Engineer: The target is the DUF4325 domain-containing protein from Cellulophaga lytica.

Target sequence: MKNIDISLFLNNNNAISHSQGTTLYEEIKDLPIGTYKLSFINITRTTTSFLNASIGKLAVLNPSMINSFIFESNNPRIESKINSVLRNAKNYHSHDENIENALLAI

Starting minibinder: MPKWLKWLLENLDKIIPMIADEIAEELKKLPPEEQVIELFVNVDDYVYAELAKQGNVQLSDDDQKLREKIILKRVKEYVKANN

Folding the sequences together gives this model.
Amino acid sequence: MKNIDISLFLNNNNAISHSQGTTLYEEIKDLPIGTYKLSFINITRTTTSFLNASIGKLAVLNPSMINSFIFESNNPRIESKINSVLRNAKNYHSHDENIENALLAI
Amino acid sequence: MPKWLKWLLENLDKIIPMIADEIAEELKKLPPEEQVIELFVNVDDYVYAELAKQGNVQLSDDDQKLREKIILKRVKEYVKANN
Repeated sequence: MKNIDISLFLNNNNAISHSQGTTLYEEIKDLPIGTYKLSFINITRTTTSFLNASIGKLAVLNPSMINSFIFESNNPRIESKINSVLRNAKNYHSHDENIENALLAI
Repeated sequence: MPKWLKWLLENLDKIIPMIADEIAEELKKLPPEEQVIELFVNVDDYVYAELAKQGNVQLSDDDQKLREKIILKRVKEYVKANN
């Protein structure tokens, strides 16, 4: 199992910008099949901007790949943001087509 | 102009002072460059939650960058004006 320390990867304890998130996305998008851990242990602050550009983008573009990742944090606020971003990315694909079909069936 | 952008531009000047007041004790302990980061994180969280209520949780990459740029610019201006 490969462990990715986010603060070490960014050389920064703050994971706040979209560009930092894109950089992480580019690192992880083409990883081979396996099990990976993304560790936020040394991250002081993160934003939904960073998370959407990194793990959110991966979850939208490659839903099966995001399931290969285990997210580690000892900060409940960071855990909550991770979960929100992943939940919203999961709902993205089911959004318009199924609702439109249900409305037309009425 | 997209509705999320209009909303942000119309409300950001009220949002930033509101959030700054909520976290004032934490902010005053920080040097200005760290105040920018701390305030930005809290404002960005608030804006994300409000956009979610409007159904705008998954903006395009370009729109996400624009949102960040707008918020960060105004947060920097606020911190500068209050130091």

Analyst: All structures and binding effects here are computed predictions, not measurements.

Engineer: The first trial is Y48M. Binder Tyr48, in helix 2, rests against target Thr48 and hydrogen-bonds to target Asn88. Is the variant predicted to bind less well than the starting design, our template?

Analyst: Yes, less well. Methionine still meets Thr48 but has no hydroxyl for Asn88, and binder Asp44 and Arg67 lose their hydrogen bonds to Thr48. The tyrosine probably steadies this whole polar cluster.

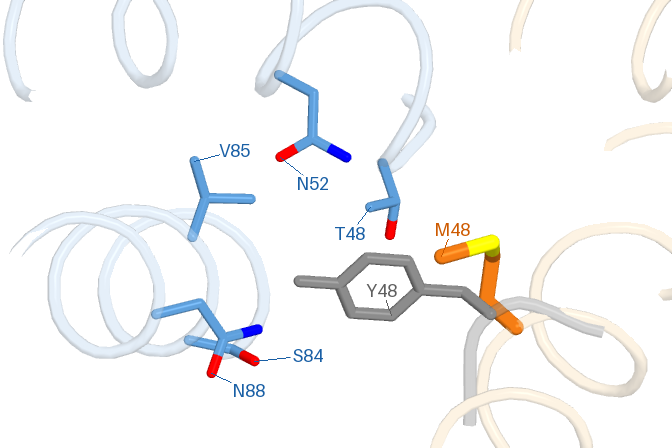
Y48M near target Thr48 and Asn88, with the old side chain gray, the new one orange and target residues blue. Here and below, any dashes link polar atoms that lie close in one sampled model; a bond that most other predictions lack is treated as absent in the text.

Engineer: In the binder, loop residue Leu30 grazes target Arg45, while Ile37 in helix 2 packs against target Ile16 and Arg45. Which way does L30N/I37K push predicted binding?

Analyst: Downward. Asn30 has no lasting contact, and Lys37 keeps Arg45 but loses Ile16. Trading hydrophobic packing for a positive charge beside arginine may hurt, though either mutation could be responsible.

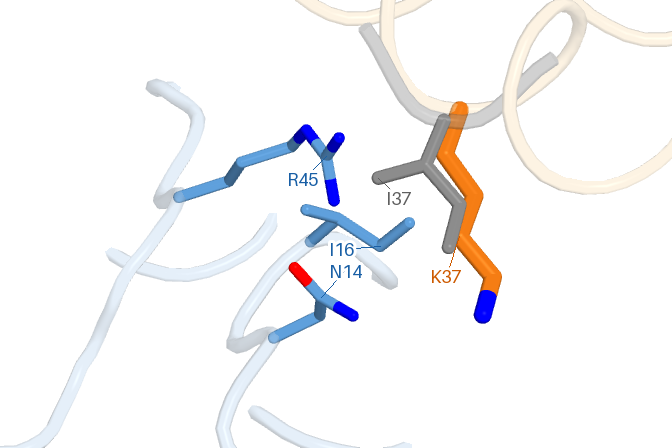
I37K near target Ile16 and Arg45.

Engineer: Next is E38T/D61E. Binder Glu38 in helix 2 forms a salt bridge with target Arg45, as does Asp61 in helix 3 with target Lys57. Which is predicted to bind more tightly, variant or template?

Analyst: The template, by far. Glu61 keeps its bridge and adds contact with target His18, but Thr38 offers Arg45 only a hydrogen bond. The missing charge pair is a plausible cause, though untested alone here.

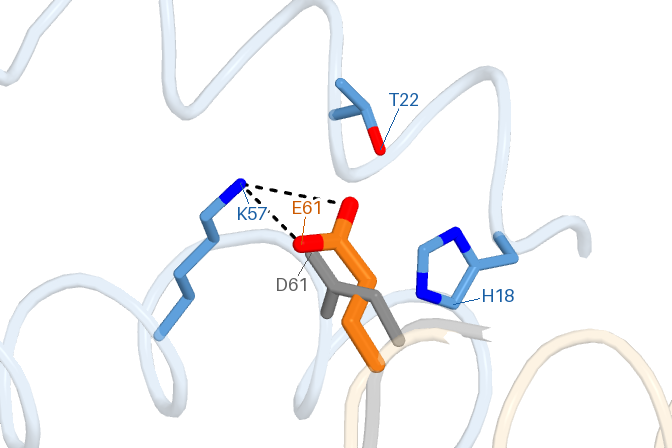
D61E near target His18 and Lys57.

Engineer: Binder Asp44 hydrogen-bonds to target Thr48, and binder Lys65 lies against target His18. Does D44P/K65L leave predicted binding unchanged?

Analyst: No, it falls sharply, and the model finds no reliable docking. Proline cannot supply that hydrogen bond and may distort helix 2, but Leu65 could share the blame.

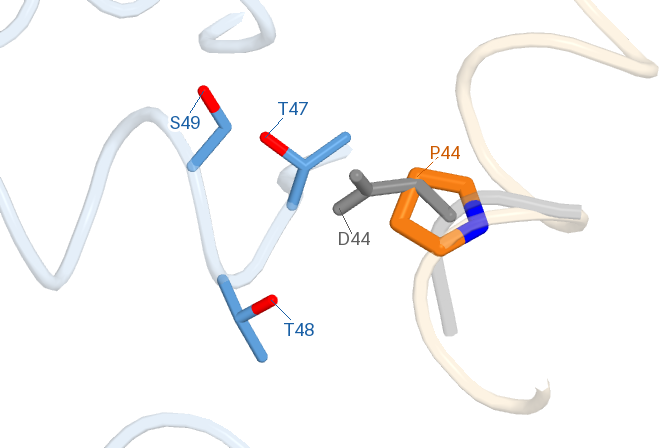
D44P, laid onto the template's pose, near target Thr47, Thr48 and Ser49.

Engineer: L30W enlarges the binder residue that brushes target Arg45. Is this variant expected to bind less well than the template?

Analyst: Yes, less well. Tryptophan also just skims Arg45. Elsewhere, target Ser49 changes hydrogen-bond partner from binder Glu68 to Asp44, but the contacts give no clear explanation.

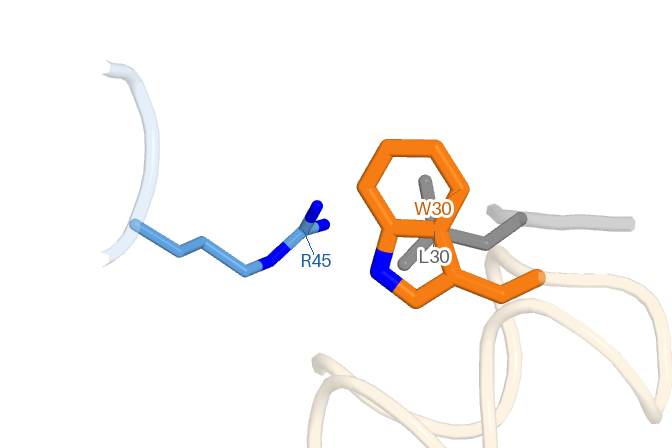
L30W near target Arg45.

Engineer: E38R reverses the charge of the binder glutamate paired with target Arg45. In which direction does modelled binding move?

Analyst: Downward. Arg38 sits close to Arg45, and binder Ile37 loses its contact there. Attraction has probably become repulsion, and this single mutation supports the value of the acid.

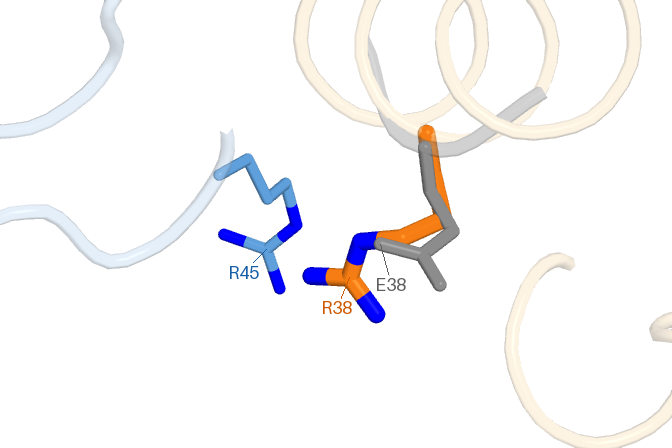
E38R near target Arg45.

Engineer: E38W/K65H changes that same salt-bridging glutamate and the binder lysine against target His18. Compared with the template, which is the tighter predicted binder?

Analyst: The template, by a wide margin. His65 still touches His18, and Trp38 leans on target Arg45, while binder Ile37 no longer does. Aromatic packing seems a poor substitute for the salt bridge, although the mutations are not separated.

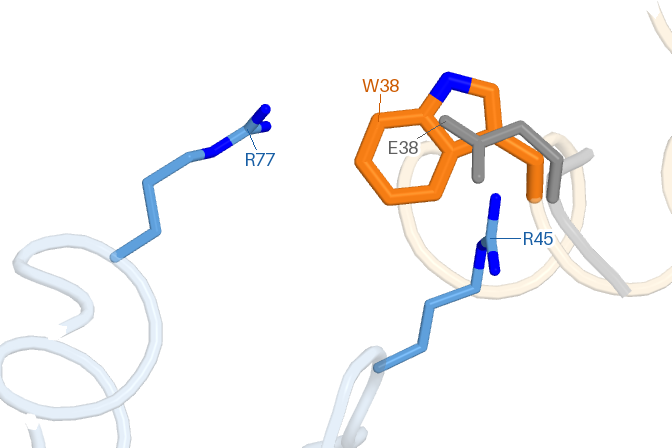
E38W near target Arg45 and Arg77.

Engineer: L30Y replaces the binder leucine at the fringe of target Arg45. Is predicted binding unchanged?

Analyst: Yes, essentially. Tyrosine makes the same glancing contact, so this position seems to add little directly. Why it tolerates tyrosine better than tryptophan is unclear. The template keeps leucine.

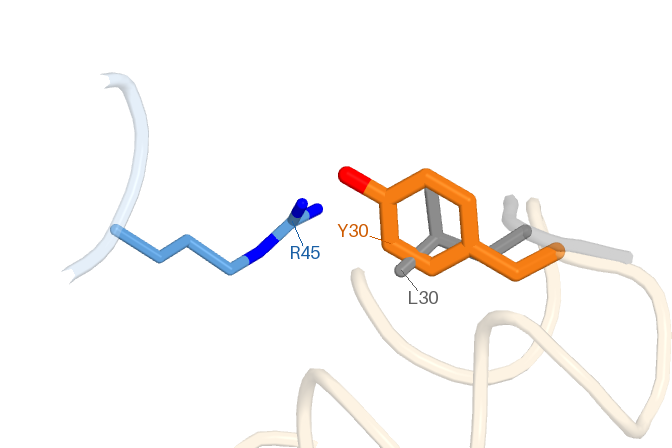
L30Y near target Arg45.

Engineer: Now Q64A/E68N, both in helix 3. Binder Gln64 touches target Asn52. Binder Glu68 packs against target Ser17 and His18, and hydrogen-bonds to Ser49 and the His18 backbone. Is the variant predicted to bind less well?

Analyst: No, about as well, and the template stays. Ala64 touches His18, and Asn68 preserves the hydrogen bonds, suggesting that they matter more than the charge. Helix 2 loses some packing, and binder Asp45 takes over from Asp44 in bonding to target Thr48.

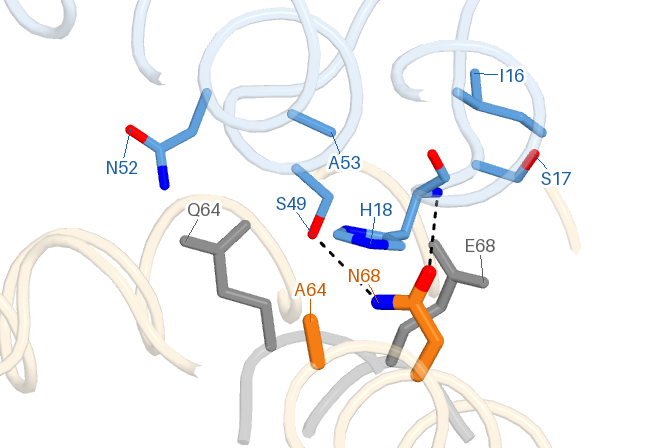
Q64A/E68N near target His18, Ser49 and Asn52.

Engineer: Binder Gln58, in the loop before helix 3, lies against target Val60 and Tyr92, while Glu68 bonds to target His18 and Ser49. Where does Q58N/E68K send predicted binding?

Analyst: Steeply downward, with no dependable binding geometry. Lysine cannot accept hydrogen bonds as glutamate does, and the shorter Asn58 may fall short of its partners. Either could contribute.

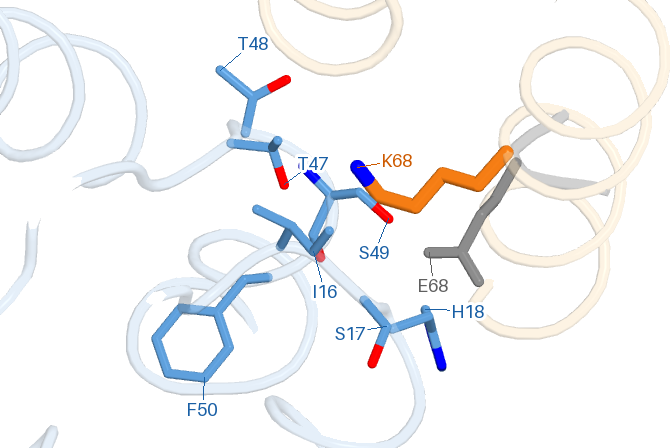
E68K, laid onto the template's pose, near target Ser17, His18 and Ser49.

Engineer: E68H changes only the binder glutamate that bonds to target Ser49 and the His18 backbone. Which does the model favor, variant or template?

Analyst: The template, strongly. The variant cannot be placed with confidence. Since asparagine fits here alongside Ala64, the bulkier, rigid ring probably cannot meet the same hydrogen-bond geometry.

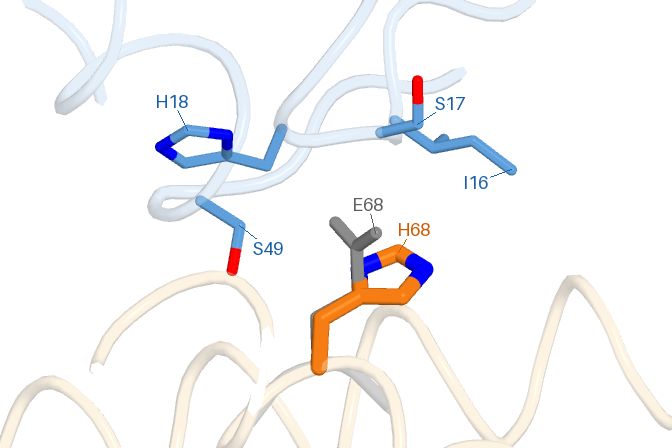
E68H near target Ser17, His18 and Ser49.

Engineer: Take P17K/Q58R. Binder Pro17 in helix 1 has no persistent target contact, and Gln58 touches target Val60 and Tyr92. Does predicted binding stay put?

Analyst: No, it goes up, and this becomes the template. Arg58 keeps those contacts, adds target Gly56, and hydrogen-bonds to the side chain and backbone of target Asn52. Binder Gln64 also bonds to target His18. Arginine's reach and hydrogen-bond donors are the likely reason, though Lys17, still making no steady contact, could help through the fold.

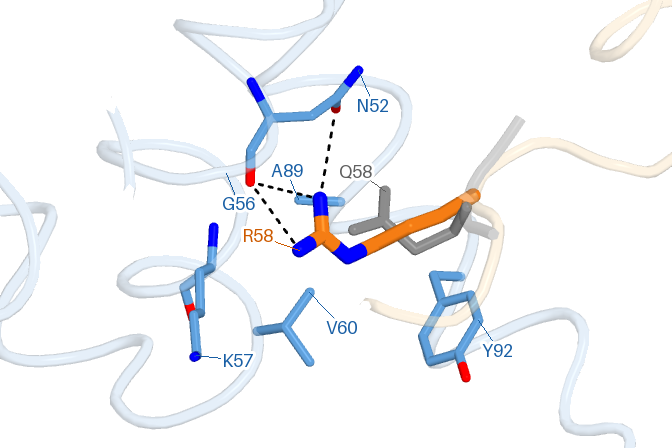
Q58R near target Asn52, Gly56, Val60 and Tyr92.

Engineer: Y48R replaces the binder tyrosine that spans target Thr48 and Asn88. Is it predicted to bind less well than the new template?

Analyst: Yes, much less well, and its placement is uncertain. Like methionine, arginine lacks the rigid ring and hydroxyl. Its charge may also be unwelcome near target Lys81.

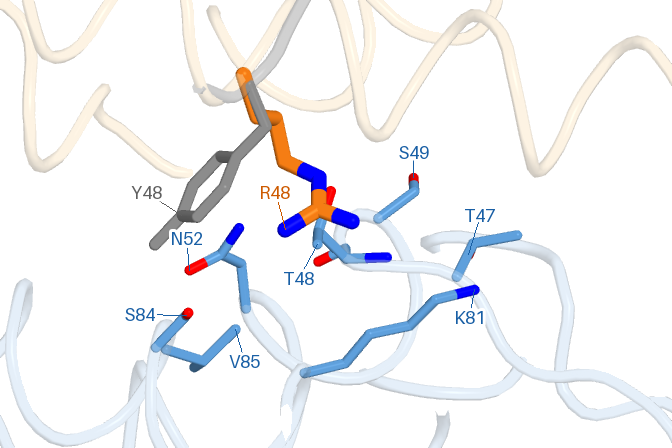
Y48R, laid onto the template's pose, near target Thr48, Asn52 and Lys81.

Engineer: Binder Glu38 pairs with target Arg45, and in this template binder Asp61 hydrogen-bonds to target His18. Which way does E38D/D61R move the prediction?

Analyst: Far downward, leaving no convincing complex. Aspartate keeps the charge but may be too short, while Arg61 would bring positive charge near target Lys57. Their effects cannot be told apart.

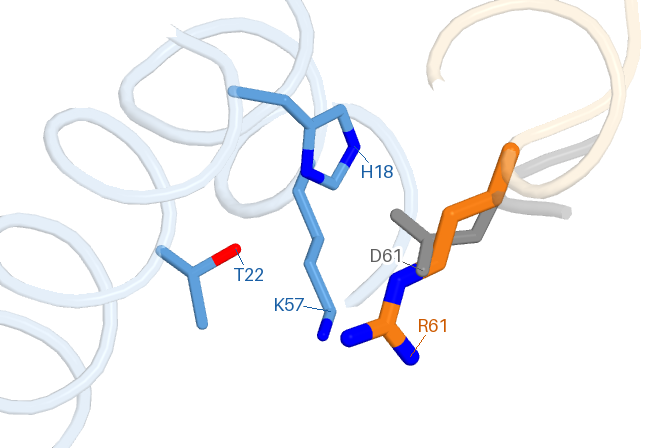
D61R near target His18 and Lys57.

Engineer: In V57L/E68K, binder loop residue Val57 starts against target Asn88 and Asn91, and Glu68 against Ser17, His18 and Ser49. Is variant or template expected to bind more tightly?

Analyst: The template, by a long way. The variant settles into no trustworthy arrangement. Lys68 appears in another such result, which makes it the stronger suspect, but it is never tried alone.

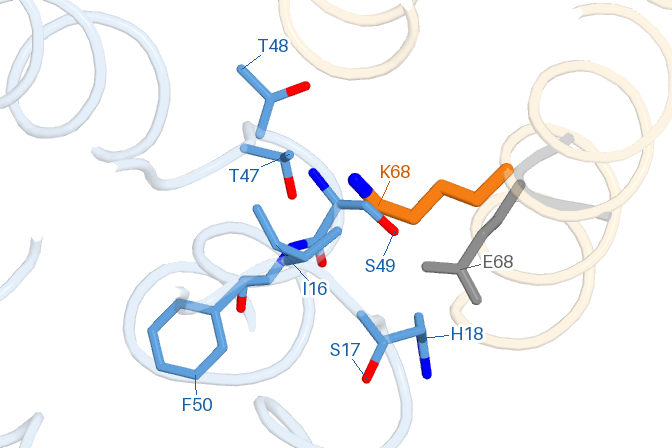
E68K, laid onto the template's pose, near target Ser17, His18 and Ser49.

Engineer: V57N puts an amide where the binder valine meets target Asn88 and Asn91. Does it leave computed binding unchanged?

Analyst: No, binding rises, and the mutation is kept. Asn57 gives up Asn91 but still packs against Asn88 and gains a hydrogen bond to it involving the backbone. Asparagine may let the loop adopt a shape that suits this polar patch.

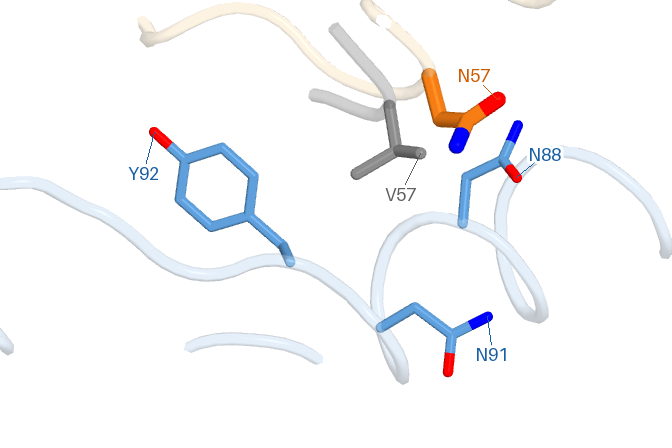
V57N near target Asn88, Asn91 and Tyr92.

Engineer: Which design is best overall?

Analyst: P17K/V57N/Q58R, which has a confidently modelled interface and is predicted to bind far better than the start.

Final sequence: MPKWLKWLLENLDKIIKMIADEIAEELKKLPPEEQVIELFVNVDDYVYAELAKQGNNRLSDDDQKLREKIILKRVKEYVKANN

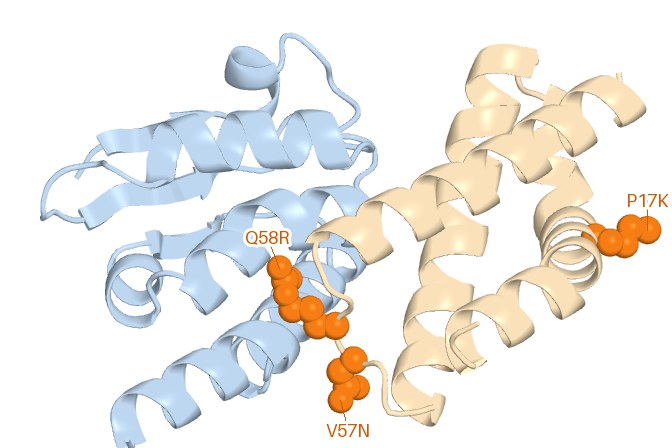
The final complex, with the target pale blue, the binder pale orange and side chains that differ from the start as orange spheres.

Engineer: What does this target want from a binder?

Analyst: The predictions favor acids on helix 2 facing the target's basic residues: Glu34 and Glu38 for Arg45, and Asp45 for Arg77 and Lys81, though only Glu38 is probed. Binder Ile37, Phe40 and Val41 supply hydrophobic packing around target Ile16, Arg45 and Thr47. Binder Tyr48 spans target Thr48 and Asn88, with Asp44 and Arg67 also bonding to Thr48.

In the binder loop, they favor asparagine at 57 for target Asn88, and arginine at 58 to reach Asn52 while packing against Val60 and Tyr92. On helix 3, position 68 suits a slim hydrogen-bond acceptor, glutamate or perhaps asparagine, for target Ser49 and the His18 backbone.

They disfavor methionine or arginine at binder position 48, arginine at 38, histidine at 68 and tryptophan at 30. On the weaker evidence of paired mutations, also avoid other replacements for Glu38, proline at 44, and positive charge at 37, 61 or 68.